# An antibody Fv against a Bacillus DUF6973 protein

The starting design is an antibody Fv that sits across a helix and the adjoining loop of a DUF6973 domain-containing protein from Bacillus. All structures and outcomes here are model predictions, not experimental results.

Target: MNMAKAYYPSSTHNGKGDAFRHSYWNALMCKSIGCSNAKIVADNHERYNPGPQKEHDMDYYNNQKGRDMYQWRVHNGWSVSPQAMADNLRQDIRNGLLKYISYQYDSNGSLWWTNQ

Starting design: VH: QVQLVQSGAEVVKPGASVKVSCKASGYTFTSYSIHWVRQAPGQGLEWIGSIGPAKGFTNYAQKFQGRATLTVDTSISTAYMELSRLRSDDTAVYYCTRGDVKRRQGLDVWGKGTTVTVSS VL: DIVMTQTPLSLSVTPGQPASISCKSSQSLLDSDGDNYLSWYLQKPGQSPQSLIYKASNRFSGVPDRFSGSGSGTDFTLKISRVEAEDVGVYYCGQNLEPPVTFGSGTKVEIK

A model of the two together, with the target as the first chain:
Amino acid sequence: MNMAKAYYPSSTHNGKGDAFRHSYWNALMCKSIGCSNAKIVADNHERYNPGPQKEHDMDYYNNQKGRDMYQWRVHNGWSVSPQAMADNLRQDIRNGLLKYISYQYDSNGSLWWTNQ
Amino acid sequence: QVQLVQSGAEVVKPGASVKVSCKASGYTFTSYSIHWVRQAPGQGLEWIGSIGPAKGFTNYAQKFQGRATLTVDTSISTAYMELSRLRSDDTAVYYCTRGDVKRRQGLDVWGKGTTVTVSS
Amino acid sequence: DIVMTQTPLSLSVTPGQPASISCKSSQSLLDSDGDNYLSWYLQKPGQSPQSLIYKASNRFSGVPDRFSGSGSGTDFTLKISRVEAEDVGVYYCGQNLEPPVTFGSGTKVEIK
């Protein structure tokens, strides 16, 4: 759970640490309850938590990327251990495959790829 | 009887591309990944990449990213490896081999290899 | 990338004598499912590789029982209890825990 803080200690709310946390949460749920159920849980979490639409868009996207990464590993026969999945998502974030909200150029925030 | 039958030897010039085929038989093609491994003369085994059985998810070794393209045609149970911008050090035997994704038993069946010679 | 280190690079064996090949990985190959994702391959002269051992210690069908694999984590061994002439070739270890798949540099086994 605190992996996001360990990996992204300077990340702010809606930053790269949040991208990691949402995607990793979904990958772990795929492993424990299956990706169909994981999607239902994650979508319900977004539906019942009020917030700006761009935060929901970010979270829906990153949640799906976590589930996609899990399925990719299973489909190719790679490990789905918690550490292997965390390492994969850190690489995905470095490669810009997830999204976060940056306030650097817009005080209201804007969606950015995680390699930006 | 599980078989991987590869296309014949190729002689190509530097800068060209080559596309090697690997036709599978004797098993459910979409239940196994196809991996590509090459061996330069007198050298060891070097993994190029793999393509997953159902959704076509690819993996490439970093050295081949951007030059290698792996595809499958499930209607004829055939996998393909295309390598572009060939150099003399791409001269090697190229093997296809299959990987069990459910039991994860590694690379269990190998093709006989396709010799690719890059010659000016 | 997981680096695979094989020793020795070559081995000359009297027929009927045992042989032992070591393979070490730069990271543990033991997965959370309890299996070690280490395989052994033999490439006989002029042939493609053939698979001998999967998950460190399991022989593929048709592989003689004189071949045995052992080890866990980062240290693995292939043993041939009595080397025969047909066992000549280059032996490779390889890991399939994480992409990219990586192989040892090979151990050439010859009859003296």
């Amino acid at each position: 759970m605190n992996m996001a803080k360990a990996y992204y200690p300077s990340s702010t709310h809606n930053g790269k640490g949040d991208a990691f946390r949402h995607s990793y949460w979904n990958a772990l749920m795929c492993k424990s309850i299956g990706c169909s159920n994981a999607k239902i849980v994650a979508d319900n979490h977004e539906r019942y938590n009020p917030g700006p639409q761009k935060e929901h868009d970010m979270d829906y996207y990153n949640n799906q990327k976590g589930r996609d990464m899990y399925q990719w590993r299973v489909h190719n026969g790679w490990s789905v251990s918690p550490q292997a999945m965390a390492d994969n998502l850190r690489q995905d974030i470095r490669n810009g495959l997830l999204k976060y909200i940056s306030y650097q150029y817009d005080s209201n925030g804007s969606l950015w790829w995680t390699n930006q | 009887q599980v078989q991987l039958v590869q296309s014949g030897a190729e002689v190509v010039k530097p800068g060209a591309s080559v596309k090697v085929s690997c036709k599978a038989s004797g098993y459910t093609f979409t239940s196994y990944s196809i991996h590509w491994v090459r061996q330069a003369p007198g050298q060891g085994l070097e993994w190029i990449g793999s393509i997953g059985p159902a959704k076509g998810f690819t993996n490439y070794a970093q050295k081949f990213q951007g030059r290698a393209t792996l595809t499958v045609d499930t209607s004829i149970s055939t996998a393909y490896m295309e390598l572009s911008r060939l150099r003399s050090d791409d001269t090697a035997v190229y093997y296809c081999t299959r990987g069990d994704v459910k039991r994860r038993q590694g690379l269990d069946v190998w093709g006989k290899g396709t010799t690719v010679t890059v010659s000016s | 990338d997981i680096v695979m280190t094989q020793t020795p690079l070559s081995l000359s064996v009297t027929p009927g004598q045992p042989a032992s090949i070591s393979c070490k990985s730069s990271q543990s190959l033991l997965d959370s499912d309890g299996d070690n994702y280490l395989s052994w391959y033999l490439q006989k002269p002029g042939q493609s590789p053939q698979s001998l051992i999967y998950k460190a210690s399991n022989r593929f069908s048709g592989v003689p029982d004189r071949f045995s694999g052992s080890g866990s984590g980062t240290d693995f061994t292939l043993k041939i209890s009595r080397v025969e002439a047909e066992d000549v070739g280059v032996y490779y270890c390889g890991q399939n825990l994480e992409p990219p798949v990586t192989f040892g540099s090979g151990t050439k086994v010859e009859i003296k």

Numbering is sequential along each chain. Heavy-chain CDR-H2 lies against Trp72, His75 and Asn76 of the target helix, while CDR-H3 reaches on to Gly77. Light-chain Glu98 forms a salt bridge with target Arg73, Pro99 and Val101 rest on target Trp78, and Asp31 hydrogen-bonds to target Ser79.

## Around the target's Gly77 loop

Before I order heavy-chain p.Ile51Phe with p.Arg104Leu, tell me: does the pair hurt binding?

Result: Yes, predicted binding suffers badly. In the starting design, Ile51 grazes target Asn76, and Arg104 lies against target Gly77 and hydrogen-bonds to its backbone. The candidate has no reliable pose. Leucine's side chain cannot donate a hydrogen bond, but the bulkier Phe51 could also be responsible.

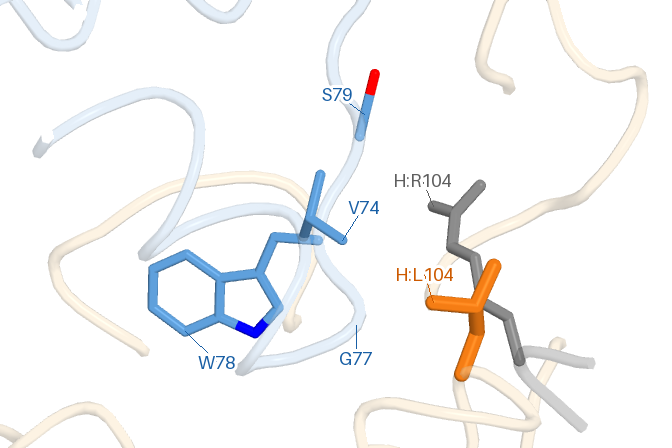
Heavy-chain p.Arg104Leu near target Gly77, Trp78 and Ser79, with the old side chain gray, the new one orange and target residues blue. These views use one predicted model apiece and draw its polar contacts as dashes; the text follows the consensus of the predictions, so the two can differ.

Would light-chain p.Asp31Tyr with p.Glu98Tyr be preferred over the running best?

Result: No, the running best is predicted to bind far better. Asp31 hydrogen-bonds to target Ser79, and Glu98 pairs with target Arg73. Trading both carboxylates for large neutral rings plausibly disrupts these links, though the model cannot place the candidate with confidence.

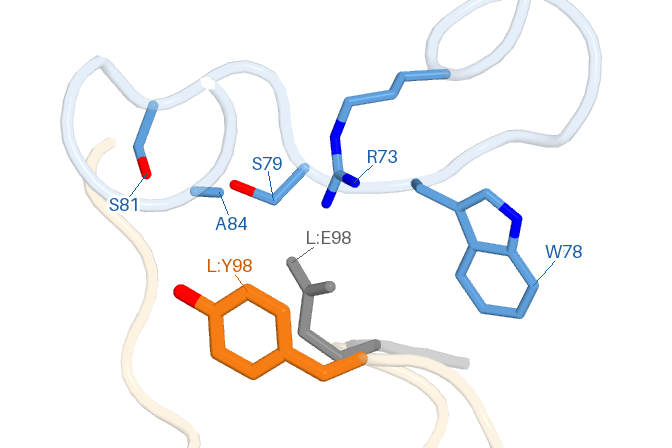
Light-chain p.Glu98Tyr with target Arg73, Trp78 and Ser79.

Does heavy-chain p.Asp100Pro hold the target more tightly?

Result: Seemingly not; its predicted grip loosens sharply. Asp100 makes no lasting target contact and the candidate has no dependable pose, so contacts offer no explanation. Proline restricts the backbone and may bend CDR-H3 unfavorably in this sequence context.

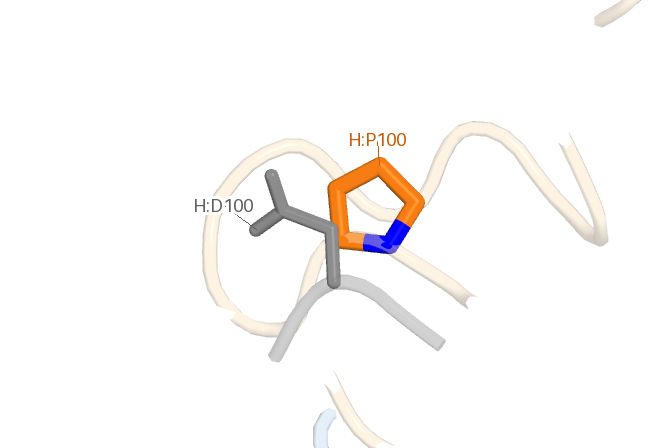
Heavy-chain p.Asp100Pro, with no target residue near enough to draw.

Following heavy-chain p.Arg104Pro and light-chain p.Asp31Glu, how does the binder compare with the running best?

Result: It is predicted to bind far worse. The original residues hydrogen-bond to target Gly77 and Ser79 respectively, and no convincing pose emerges without them. Proline has no hydrogen-bond donor, and glutamate keeps the charge but extends it by one carbon. Either could spoil the fit.

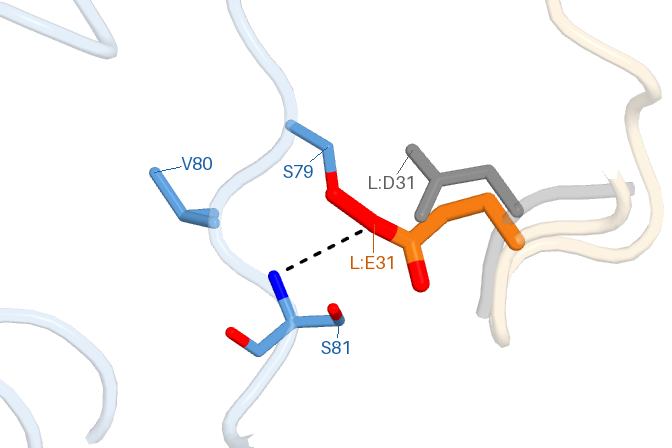
Light-chain p.Asp31Glu beside target Ser79, Val80 and Ser81.

## CDR-L3 and the loops around it

Consider heavy-chain p.Phe57Met and p.Thr58Asp with light-chain p.Pro99Leu. Do they raise, lower or preserve binding?

Result: They lower predicted binding greatly. Phe57 lies against target Trp72 and His75, Thr58 brushes Trp72, and Pro99 rests on target Trp78. The candidate's placement is uncertain. Replacing two rings with flexible side chains may weaken the packing, but the three effects cannot be separated.

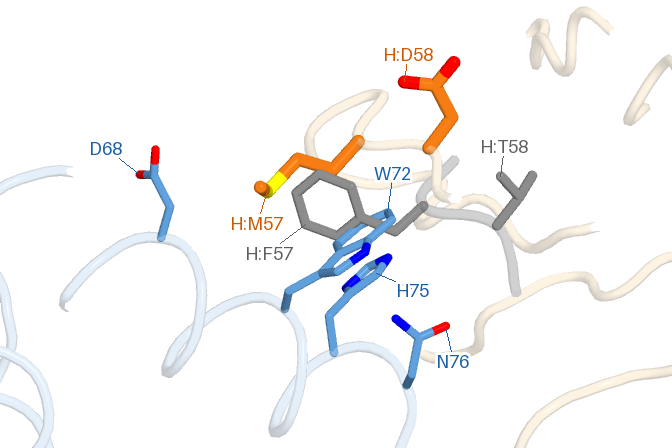
Heavy-chain p.Phe57Met and p.Thr58Asp near target Trp72, His75 and Asn76.

Before light-chain p.Leu97Tyr goes on the order sheet, would you expect it to hurt binding?

Result: No, it is predicted to help. Leu97 only skims target Trp78 and Ser79. Tyr97 packs against target Ala84 and Asp87, hydrogen-bonds to Asp87, and makes a backbone hydrogen bond to target Arg73. A long ring with a polar tip seems well suited to this partly polar helix surface.

Heavy-chain Ser33, Ser50 and Ile51 also gain contacts with target Asn76, while the Glu98 salt bridge and the Arg104 bond to Gly77 disappear. This candidate becomes the running best.

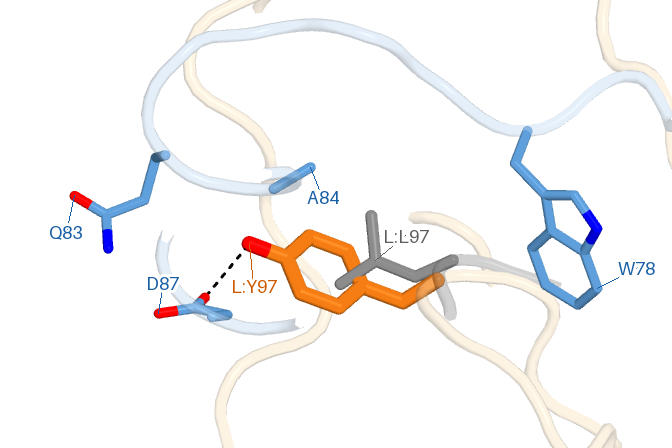
Light-chain p.Leu97Tyr with target Trp78, Gln83, Ala84 and Asp87.

Would heavy-chain p.Val101Thr with light-chain p.Glu98Tyr be preferred over the running best?

Result: No, the prediction strongly favors the running best. Thr101 keeps valine's contacts with target His75 and Gly77 and adds Asn76. Glu98 now hydrogen-bonds to target Gln91, whereas Tyr98 packs against Asp87, Asn88 and Gln91. The added contacts do not explain the loss, though an unpaired threonine hydroxyl or an oversized ring might.

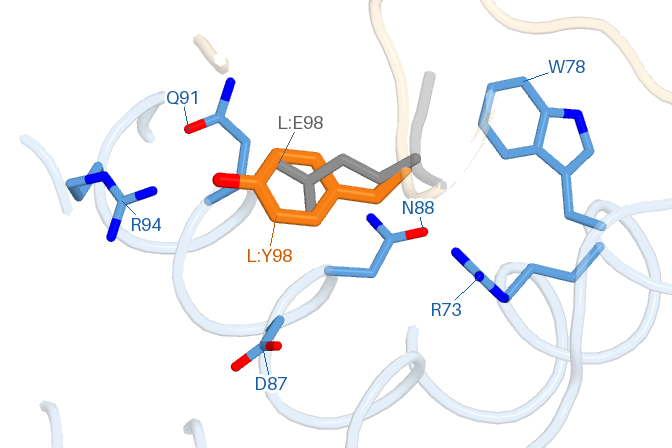
Light-chain p.Glu98Tyr with target Asp87, Asn88 and Gln91.

Does the candidate with heavy-chain p.Asp100Trp and light-chain p.Ser32Thr hold on more tightly?

Result: Seemingly not; its modelled grip is much weaker. Asp100 has only a glancing contact with target Gly77, as does Ser32 with target Ser81, and the candidate finds no trustworthy pose. Both mutations add bulk and may disturb their loops, but the contacts leave the cause open.

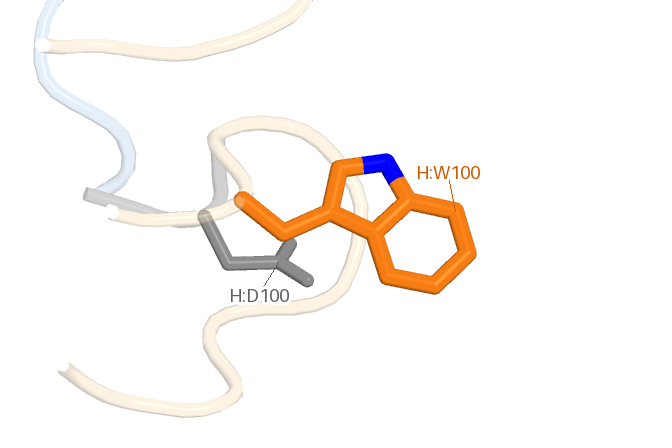
Heavy-chain p.Asp100Trp, with no target residue within drawing range.

Following heavy-chain p.Phe57Arg and light-chain p.Asp31Ser, how does binding compare?

Result: It is expected to be far worse than for the running best. Phe57 now covers target Gln71, Trp72 and His75, and Asp31 hydrogen-bonds to target Ser79 and Ser81. The candidate cannot be placed reliably. Arginine may fit the aromatic patch poorly, or serine may be too short to replace the carboxylate.

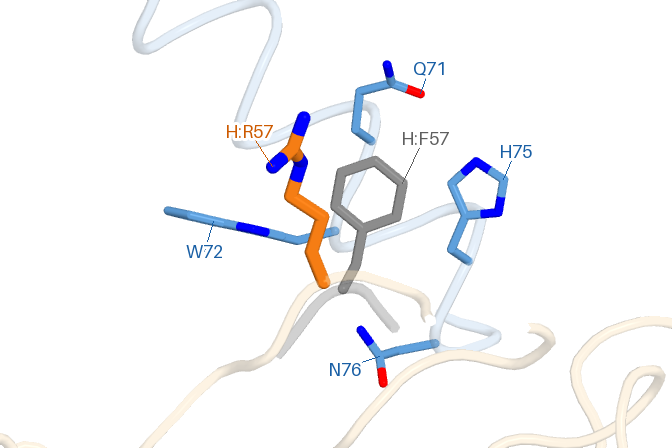
Heavy-chain p.Phe57Arg beside target Gln71, Trp72, His75 and Asn76.

Consider light-chain p.Asn96Thr with p.Glu98Leu. Does the pair raise, lower or preserve binding?

Result: It raises predicted binding greatly. Thr96 makes less contact with target Trp78 than asparagine does. Leu98 gives up the hydrogen bond to target Gln91 and packs against Asp87, Asn88 and Gln91. Elsewhere, heavy-chain Arg104 gains a bond to the Trp78 backbone, and light-chain Asp31 trades its Ser81 bond for packing.

Removing a negative charge near Asp87 may help. Yet Tyr98 does that too, touching the same three residues in a much poorer candidate, so side-chain size or the accompanying mutations probably matter. Both mutations enter the running best.

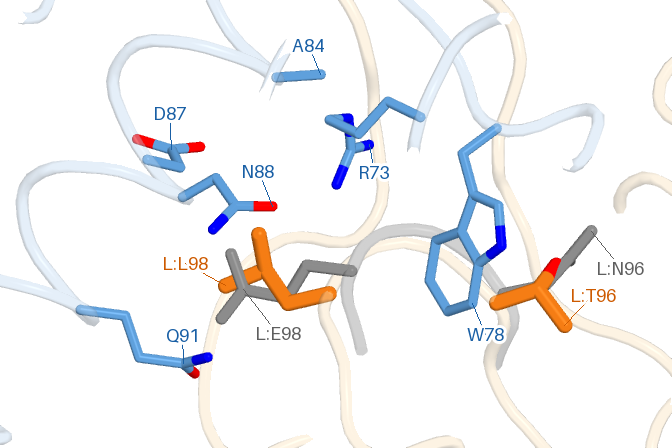
Light-chain p.Glu98Leu and p.Asn96Thr with target Trp78, Asp87, Asn88 and Gln91.

## The heavy chain around target Asn76

Before I order heavy-chain p.Ser33Arg, tell me: does it hurt binding?

Result: Yes, predicted binding suffers severely. Ser33 sits against target Asn76 and hydrogen-bonds to its backbone. Arg33 bonds to Asn76 and to the backbone of target His75, but heavy-chain Gly52 loses its Asn76 bond and Phe57 loses contact with target Gln71 and Trp72. The long side chain seems to make its own bonds at the expense of CDR-H2.

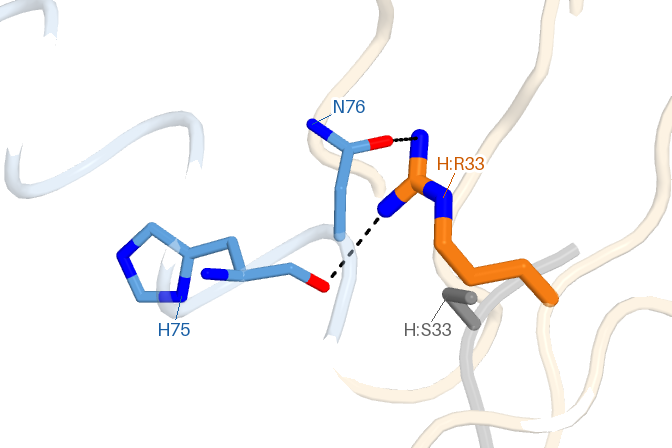
Heavy-chain p.Ser33Arg beside target His75 and Asn76.

Would heavy-chain p.His35Gly, p.Gly99Asn and p.Asp100Pro together be preferred over the running best?

Result: Yes, this candidate is predicted to bind better. Gly35 drops histidine's faint contacts with target Asn76 and Trp78. Asn99 hydrogen-bonds to the backbone of target Asn76 and Gly77, where glycine has no stable contact. Pro100, like aspartate, merely grazes Gly77. Heavy-chain Trp47 gains contact with target Trp72, while Val101 leaves Gly77.

Removing histidine may make room for asparagine, though no mutation can be credited alone. The proline that fares badly in the starting design is tolerated in this setting, and all three mutations are carried forward.

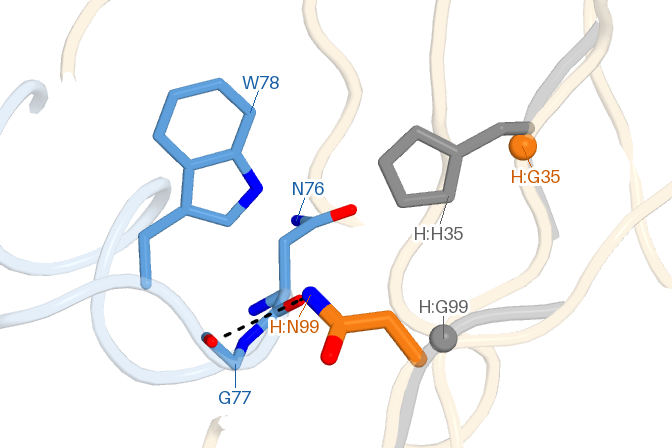
Heavy-chain p.Gly99Asn and p.His35Gly near target Asn76, Gly77 and Trp78.

Does the candidate with heavy-chain p.Ile51Asn and p.Asn99Thr hold the target more tightly?

Result: Seemingly not; its predicted grip stays similar. Position 51 loses its backbone hydrogen bond to target Asn76, and Thr99 only brushes Asn76 and Gly77. The bonds at these two positions therefore look dispensable, and the running best stays unchanged.

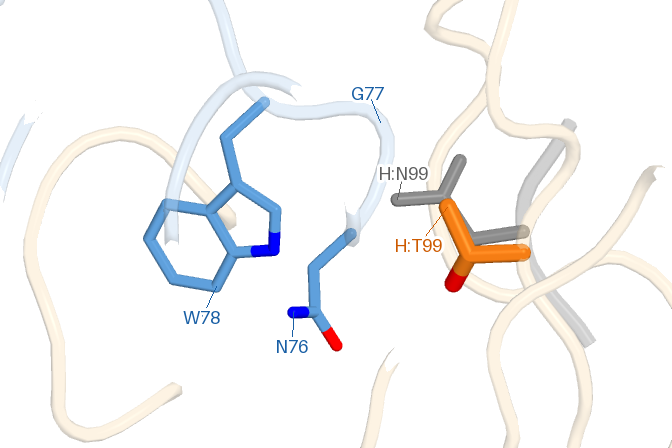
Heavy-chain p.Asn99Thr near target Asn76, Gly77 and Trp78.

Following heavy-chain p.Ser33Leu and p.Phe57Tyr with light-chain p.Ser32Tyr, how does the binder compare with the running best?

Result: It is predicted to bind far worse. Ser33 bonds to target Asn76, Phe57 covers target Gln71, Trp72 and His75, and Ser32 now bonds to target Ser81 and Gln83. The candidate has no secure pose. All three replacements are larger, so crowding is plausible, particularly as arginine also fares poorly at position 33.

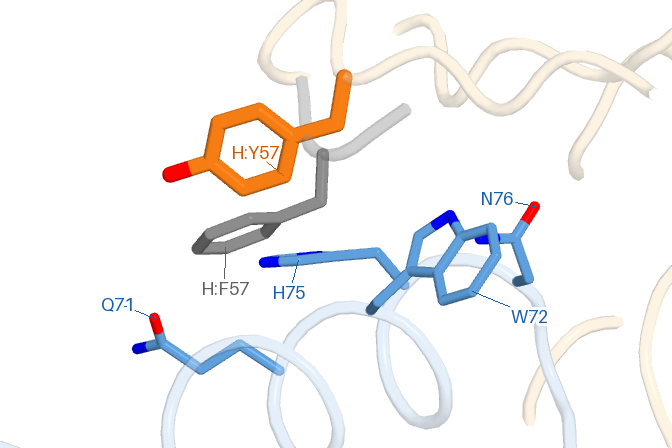
Heavy-chain p.Phe57Tyr beside target Gln71, Trp72, His75 and Asn76.

## What the target wants

The overall best carries heavy-chain p.His35Gly, p.Gly99Asn and p.Asp100Pro with light-chain p.Asn96Thr, p.Leu97Tyr and p.Glu98Leu. It has a confidently modelled interface and is predicted to bind far better than the starting design.

Final design: VH: QVQLVQSGAEVVKPGASVKVSCKASGYTFTSYSIGWVRQAPGQGLEWIGSIGPAKGFTNYAQKFQGRATLTVDTSISTAYMELSRLRSDDTAVYYCTRNPVKRRQGLDVWGKGTTVTVSS VL: DIVMTQTPLSLSVTPGQPASISCKSSQSLLDSDGDNYLSWYLQKPGQSPQSLIYKASNRFSGVPDRFSGSGSGTDFTLKISRVEAEDVGVYYCGQTYLPPVTFGSGTKVEIK

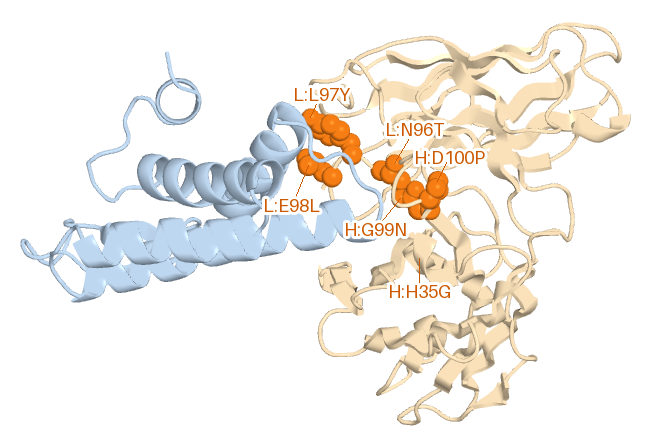
The final complex, with the target pale blue, the binder pale orange and side chains that differ from the start as orange spheres.

On the light chain, the predictions favor Tyr97 reaching target Ala84 and Asp87, and a medium-sized nonpolar Leu98, alongside Thr96, against target Asp87, Asn88 and Gln91. The starting salt bridge to Arg73 appears expendable. Short polar residues at 31 and 32 meet target Ser79 to Gln83, while Pro99 and Val101 cover Trp78.

On the heavy chain, they favor small residues around target Asn76 (Ser33, Ser50 and Gly52), aromatic Phe57 over Trp72 and His75, and Arg104 along the Gly77 and Trp78 backbone. Position 99 appears to accept either asparagine or threonine.

The predictions argue against a large side chain at heavy-chain 33, and against introducing Pro100 alone into the starting design. Every candidate that replaces heavy-chain Phe57, heavy-chain Arg104 or light-chain Asp31 also fares badly, although always with other mutations present, so keeping those three is the cautious choice.